User: The target is a bacterial WxL domain-containing protein: MGNAYTLAVGPTVQPGAAGGGGLTQAIYYAKNILGAAANANTVTVRFSVAATYPDVRILEYSGLDRTNPLDVTAAAAGNSSTSDSGAVTTTNGNDLLVGGNMVWTITAGPGVGFTSRMITSPDGDIAEDQVVTSTGSYRATAPLSGAGPWVMQLVTFRAAGP

The starting nanobody, numbered sequentially along its chain, is: QVQLVESGGGLVQPGGSLRLSCAASRSIYSITYVGWYRQAPGKERESVASHKVGRPPYYADSVKGRFTISRDNAKNTVYLQMNSLKPEDTAVYYCTTYESGEQGQSWGQGTQVTVSS

All structures, and all gains, losses and ties in binding, are computed rather than measured.

Would Y33V/S100G strengthen how the binder grips the target?

Reply: No, the predicted grip weakens. In binder CDR1, Y33 rests against target I106, while CDR3's S100 only grazes target S121. The mutant cannot be placed reliably, so its contacts offer no explanation. The starting design remains the template, the best design so far.

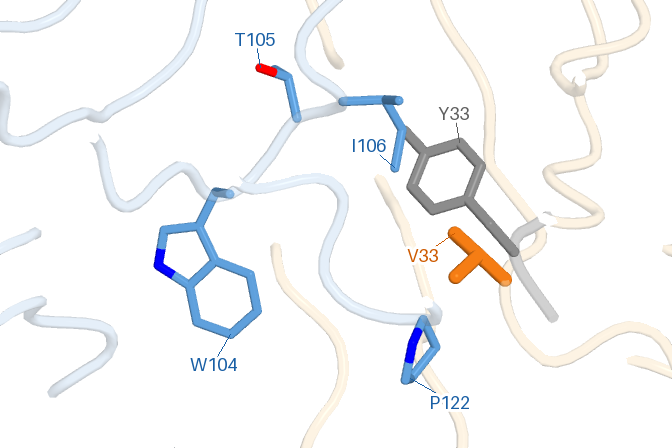
Y33V near target W104, I106 and P122, with the old side chain gray, the new one orange and target residues blue. In every panel, a dashed line is a polar contact in that particular model; some don't hold up in repeat predictions, and the text doesn't count them.

User: Give me a call on T32L/R55Y: keep, cut, or indifferent?

Reply: Cut; predicted binding worsens greatly. Binder T32 hydrogen-bonds to target S121, and CDR2's R55 forms a salt bridge with target D123. Leucine lacks the hydroxyl and tyrosine the charge, which may matter, but the mutant's pose is too uncertain to tell.

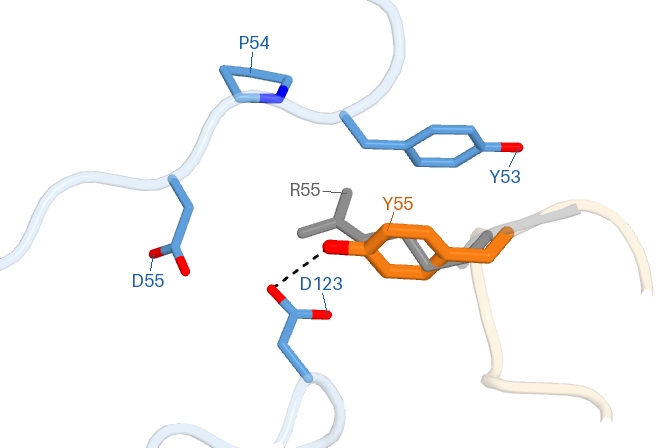
R55Y near target Y53, D55 and D123.

User: Would P56G/P57T bind better or worse than the template?

Reply: Far better, in the prediction. In binder CDR2, P56 leans on target Y53 and P57 has no lasting contact; their replacements only brush the target. Neighboring R55, however, leaves target Y53 to lie against M102 and W104 and hydrogen-bond to the V103 backbone. Removing two rigid prolines plausibly lets the loop seat this arginine better. This mutant becomes the template.

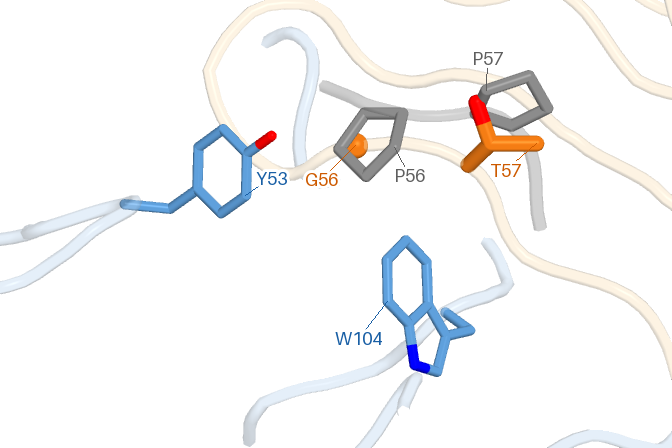
P56G/P57T near target Y53 and W104.

User: How should R55Y/Y58F rank against the new template?

Reply: Below it in predicted binding. The template's R55 forms salt bridges with three target aspartates, D55, D123 and D125. Tyrosine hydrogen-bonds to D123 but cannot balance their charge. Binder F58 preserves Y58's contacts with target W104 and P149, so losing the arginine is the likelier cause.

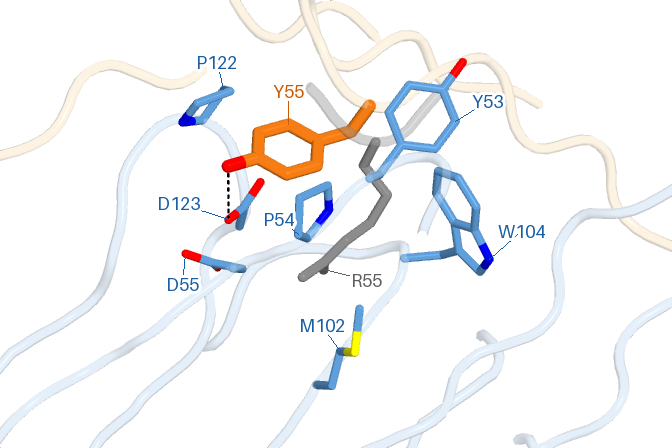
R55Y near target Y53, D55, M102 and D123.

User: Is R55S/T57V a stronger binder than the template?

Reply: No, it is predicted to be weaker. Binder S55 is short and neutral, and manages only a hydrogen bond to target D123. Binder V57 skims target W104 just as threonine does, which again points toward the missing arginine.

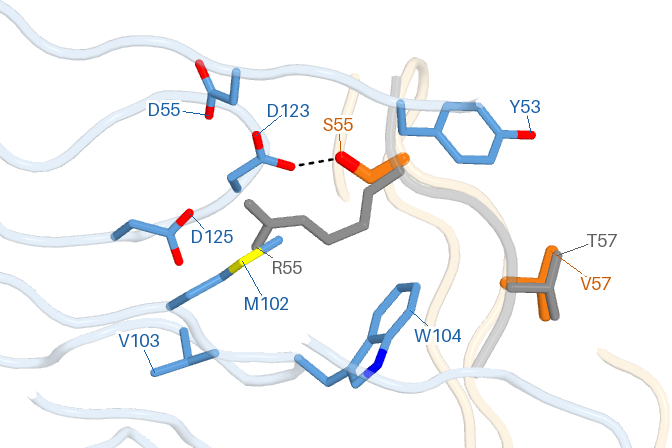
R55S/T57V near target D55, W104, D123 and D125.

User: Evaluate how Y33F/G56F affects this binder.

Reply: It is predicted to underperform the template badly. Binder F33 keeps the contact with target I106, and F56 settles against target Y53 and W104. But binder R55 shifts toward Y53, losing target D55, M102 and the V103 backbone. Bulk at binder position 56 may pull the arginine out of place.

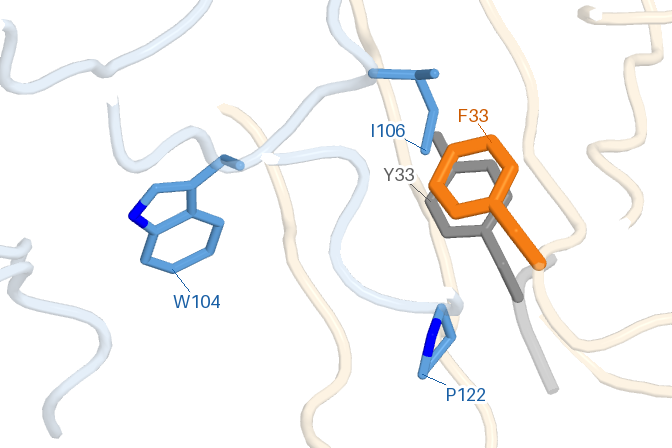
Y33F near target W104, I106 and P122.

User: Would Y33D/S50T strengthen the grip?

Reply: No, predicted binding stays roughly where it is, so the template stands. Binder D33 trades target I106 for P122 and sits near the like-charged D123. In CDR2, T50 grazes target W104 as serine does. An aromatic ring at binder position 33 appears dispensable.

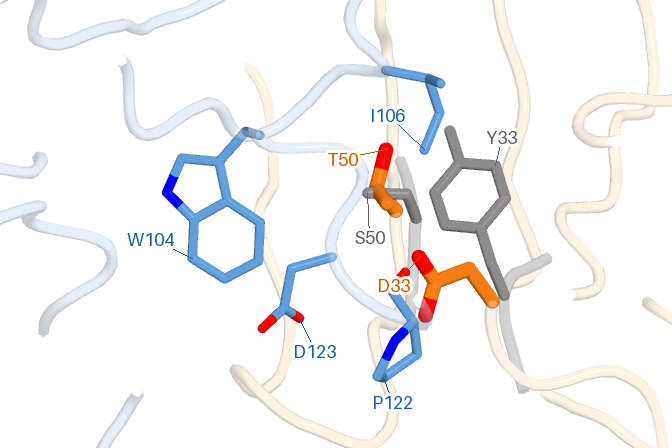
Y33D/S50T near target W104, I106, P122 and D123.

User: Keep, cut, or indifferent on V53P/S100D?

Reply: Indifferent; predicted binding is flat. In binder CDR2, P53 meets target P122 more fully than valine does, while binder D100 loses the backbone hydrogen bond that S100 makes to target S121. These changes may be minor or may cancel. Neither is carried forward.

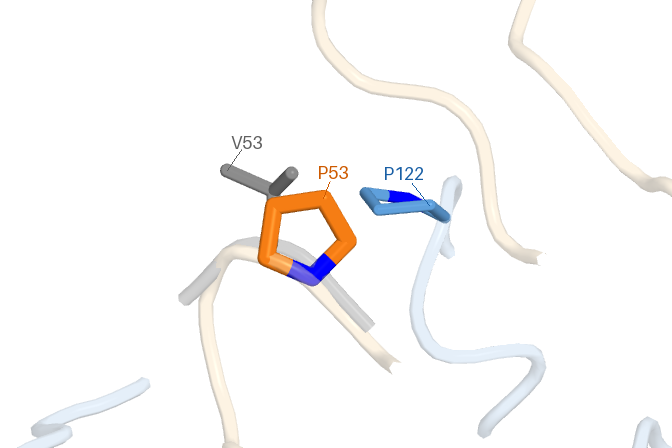
V53P near target P122.

User: Would Y58K/S100R bind better or worse than the template?

Reply: Worse, by prediction. Binder K58 still reaches target W104 but loses P149, and R100 lies against target S121 without the backbone hydrogen bond. Binder R55 also loses target D55 and M102. A flat ring probably suits the tryptophan and proline better than lysine does, though either edit could be responsible.

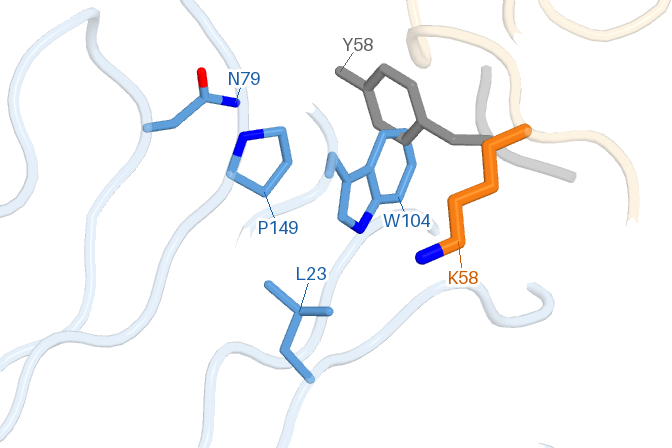
Y58K near target W104 and P149.

User: Where should R55H/Y58F rank?

Reply: Below the template in modelled binding. Binder H55 touches target Y53 and hydrogen-bonds to D123, but the salt bridges vanish. Histidine is shorter than arginine and mostly neutral, so it seems a poor substitute among aspartates. Binder F58 keeps target W104, though here it misses P149.

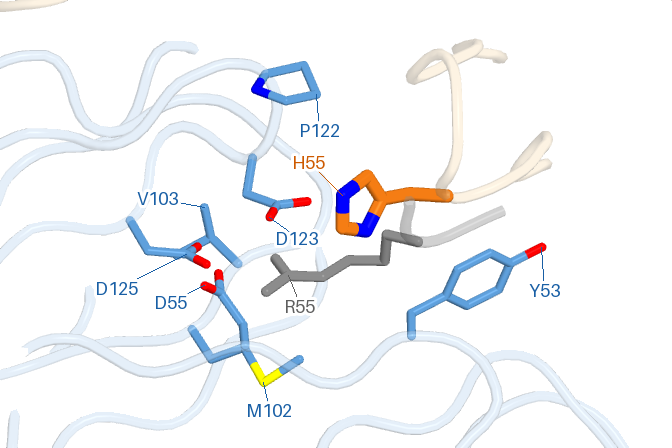
R55H near target Y53, D55, D123 and D125.

User: Is S50N/K52L a stronger binder?

Reply: No, weaker in the prediction. Binder K52, in CDR2, hydrogen-bonds to the backbone of target V103, W104, T105 and D123. Leucine still touches P122 and D123 but has no amine for those bonds. Binder N50 and Y33 gain hydrogen bonds to the target W104 backbone, apparently too little to compensate, and binder R55 loses target D55.

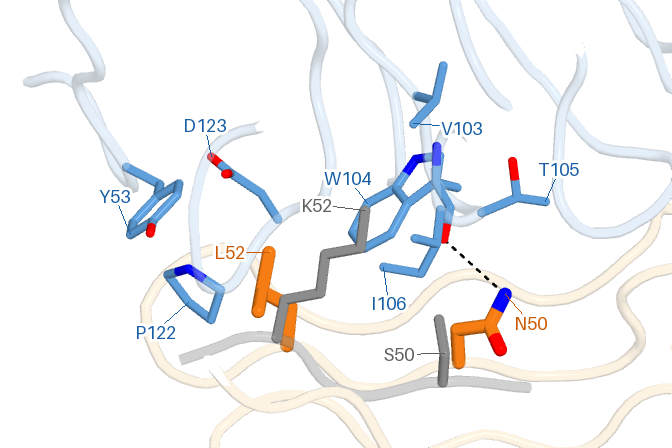
S50N/K52L near target V103, W104, T105 and D123.

User: Evaluate R55E/S100R against the template.

Reply: It is expected to underperform. Binder E55 still contacts target W104, but it puts a negative charge beside D123, likely replacing attraction with repulsion. Binder R100 makes only glancing contact with target S121, without the backbone hydrogen bond.

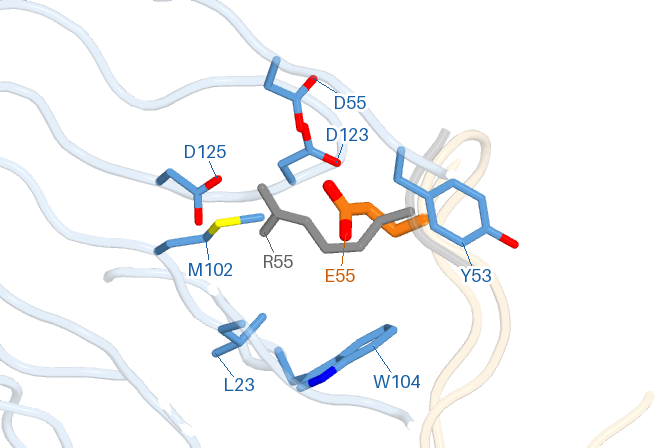
R55E near target D55, W104, D123 and D125.

User: Would R55Y/G56R strengthen the grip?

Reply: No, the predicted grip weakens sharply. Binder Y55 gives up the salt bridges, and R56 engages target Y53 instead of the aspartates. Binder K52 also loses its packing with target W104, and CDR3's Y98 loses target P122. The positive charge seems useful only where it can reach its partners.

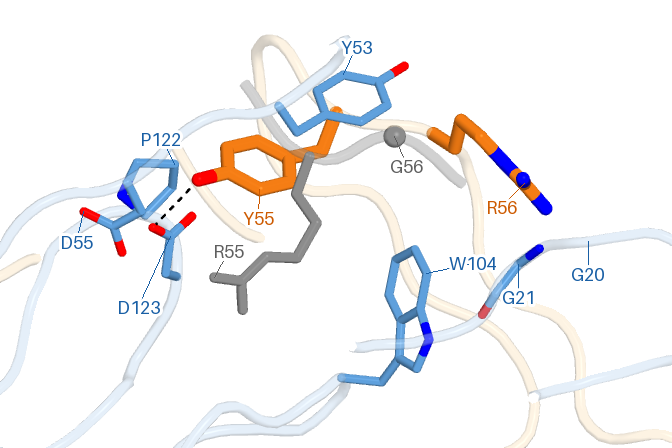
R55Y/G56R near target Y53, D55 and D123.

User: What is the call on Y33M/Y58F?

Reply: Indifferent; computed binding is flat, and the template stays. Binder M33 maintains the contact with target I106, and F58 holds both target W104 and P149. The Y58 hydroxyl looks unnecessary, which supports attributing the earlier losses with Y58F to the replacement of binder R55.

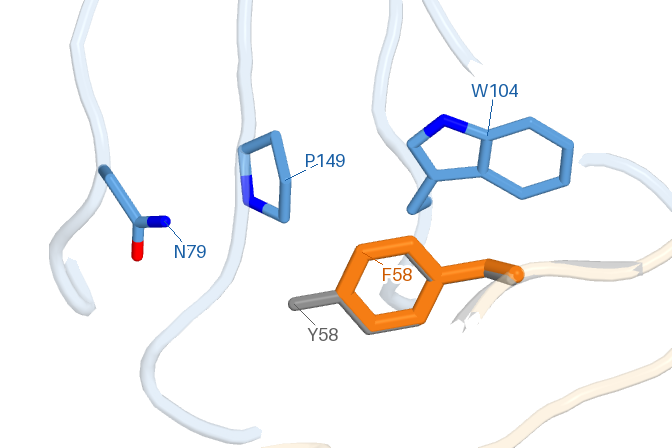
Y58F near target N79, W104 and P149.

User: Would T32G/S100D bind better or worse than the template?

Reply: Better, in the prediction, and it becomes the template. Binder G32 loosens threonine's contact with target P122, and D100 gives up the backbone hydrogen bond to target S121, so the contacts do not explain the gain. S100D is neutral alongside V53P, which hints at a role for the glycine, but neither edit is tested alone.

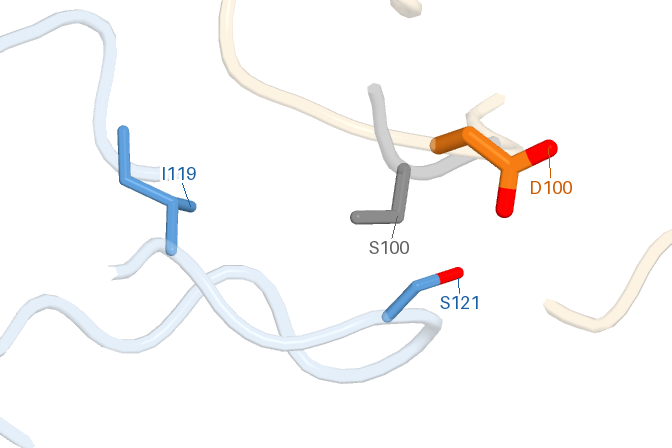
S100D near target I119 and S121.

User: How should Y29L/G54D rank against this template?

Reply: Level with it in predicted binding, so neither edit is kept. Binder position 29, in CDR1, makes no lasting contact either way. In CDR2, D54 gains contact with target P122 but approaches the negative D55 and D123, while binder S50 gains a hydrogen bond to the target W104 backbone. These effects may offset each other.

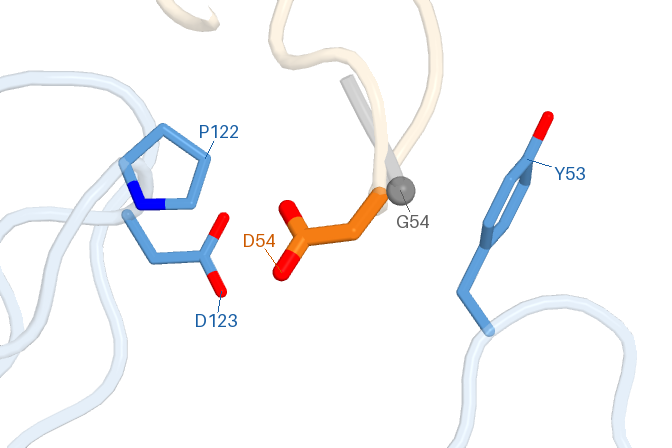
G54D near target Y53, P122 and D123.

User: Which design comes out best, and what does this target want?

Reply: The best carries T32G/P56G/P57T/S100D and is predicted to bind far better than the start, with moderate confidence in its modelled interface: QVQLVESGGGLVQPGGSLRLSCAASRSIYSIGYVGWYRQAPGKERESVASHKVGRGTYYADSVKGRFTISRDNAKNTVYLQMNSLKPEDTAVYYCTTYEDGEQGQSWGQGTQVTVSS

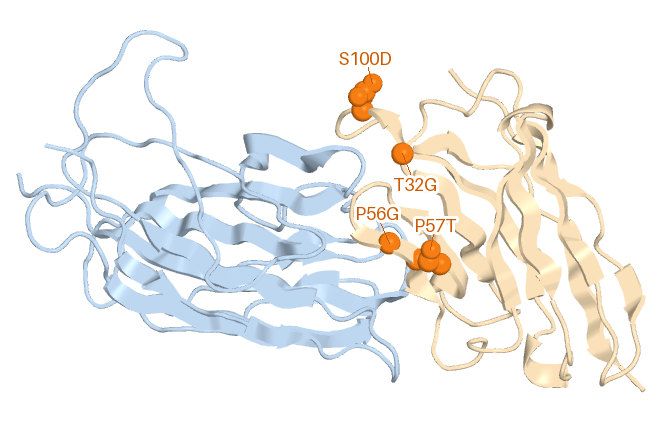
The whole final complex, with the target pale blue, the binder pale orange and side chains that differ from the start as orange spheres.

The predictions favor two positive side chains in binder CDR2: R55 to pair with target D55, D123 and D125, and K52 to hydrogen-bond to the target backbone at V103 to T105 and D123. They also favor G56 and T57 together over the prolines, and tyrosine or phenylalanine at binder position 58, against target W104 and P149. Binder G32 and D100 help as a pair, for unclear reasons, while position 33 accepts methionine or aspartate in the combinations tried.

Binder framework residues Y37, E44, R45, S47 and W107 together hold target S145 to A147, and CDR3's Y98 covers target I106, S121 and P122. None is edited, so their side-chain preferences are untested.

The predictions argue against replacing binder K52 or R55, putting lysine at position 58, or placing a bulky residue at 56, although each of these is seen only alongside a second edit.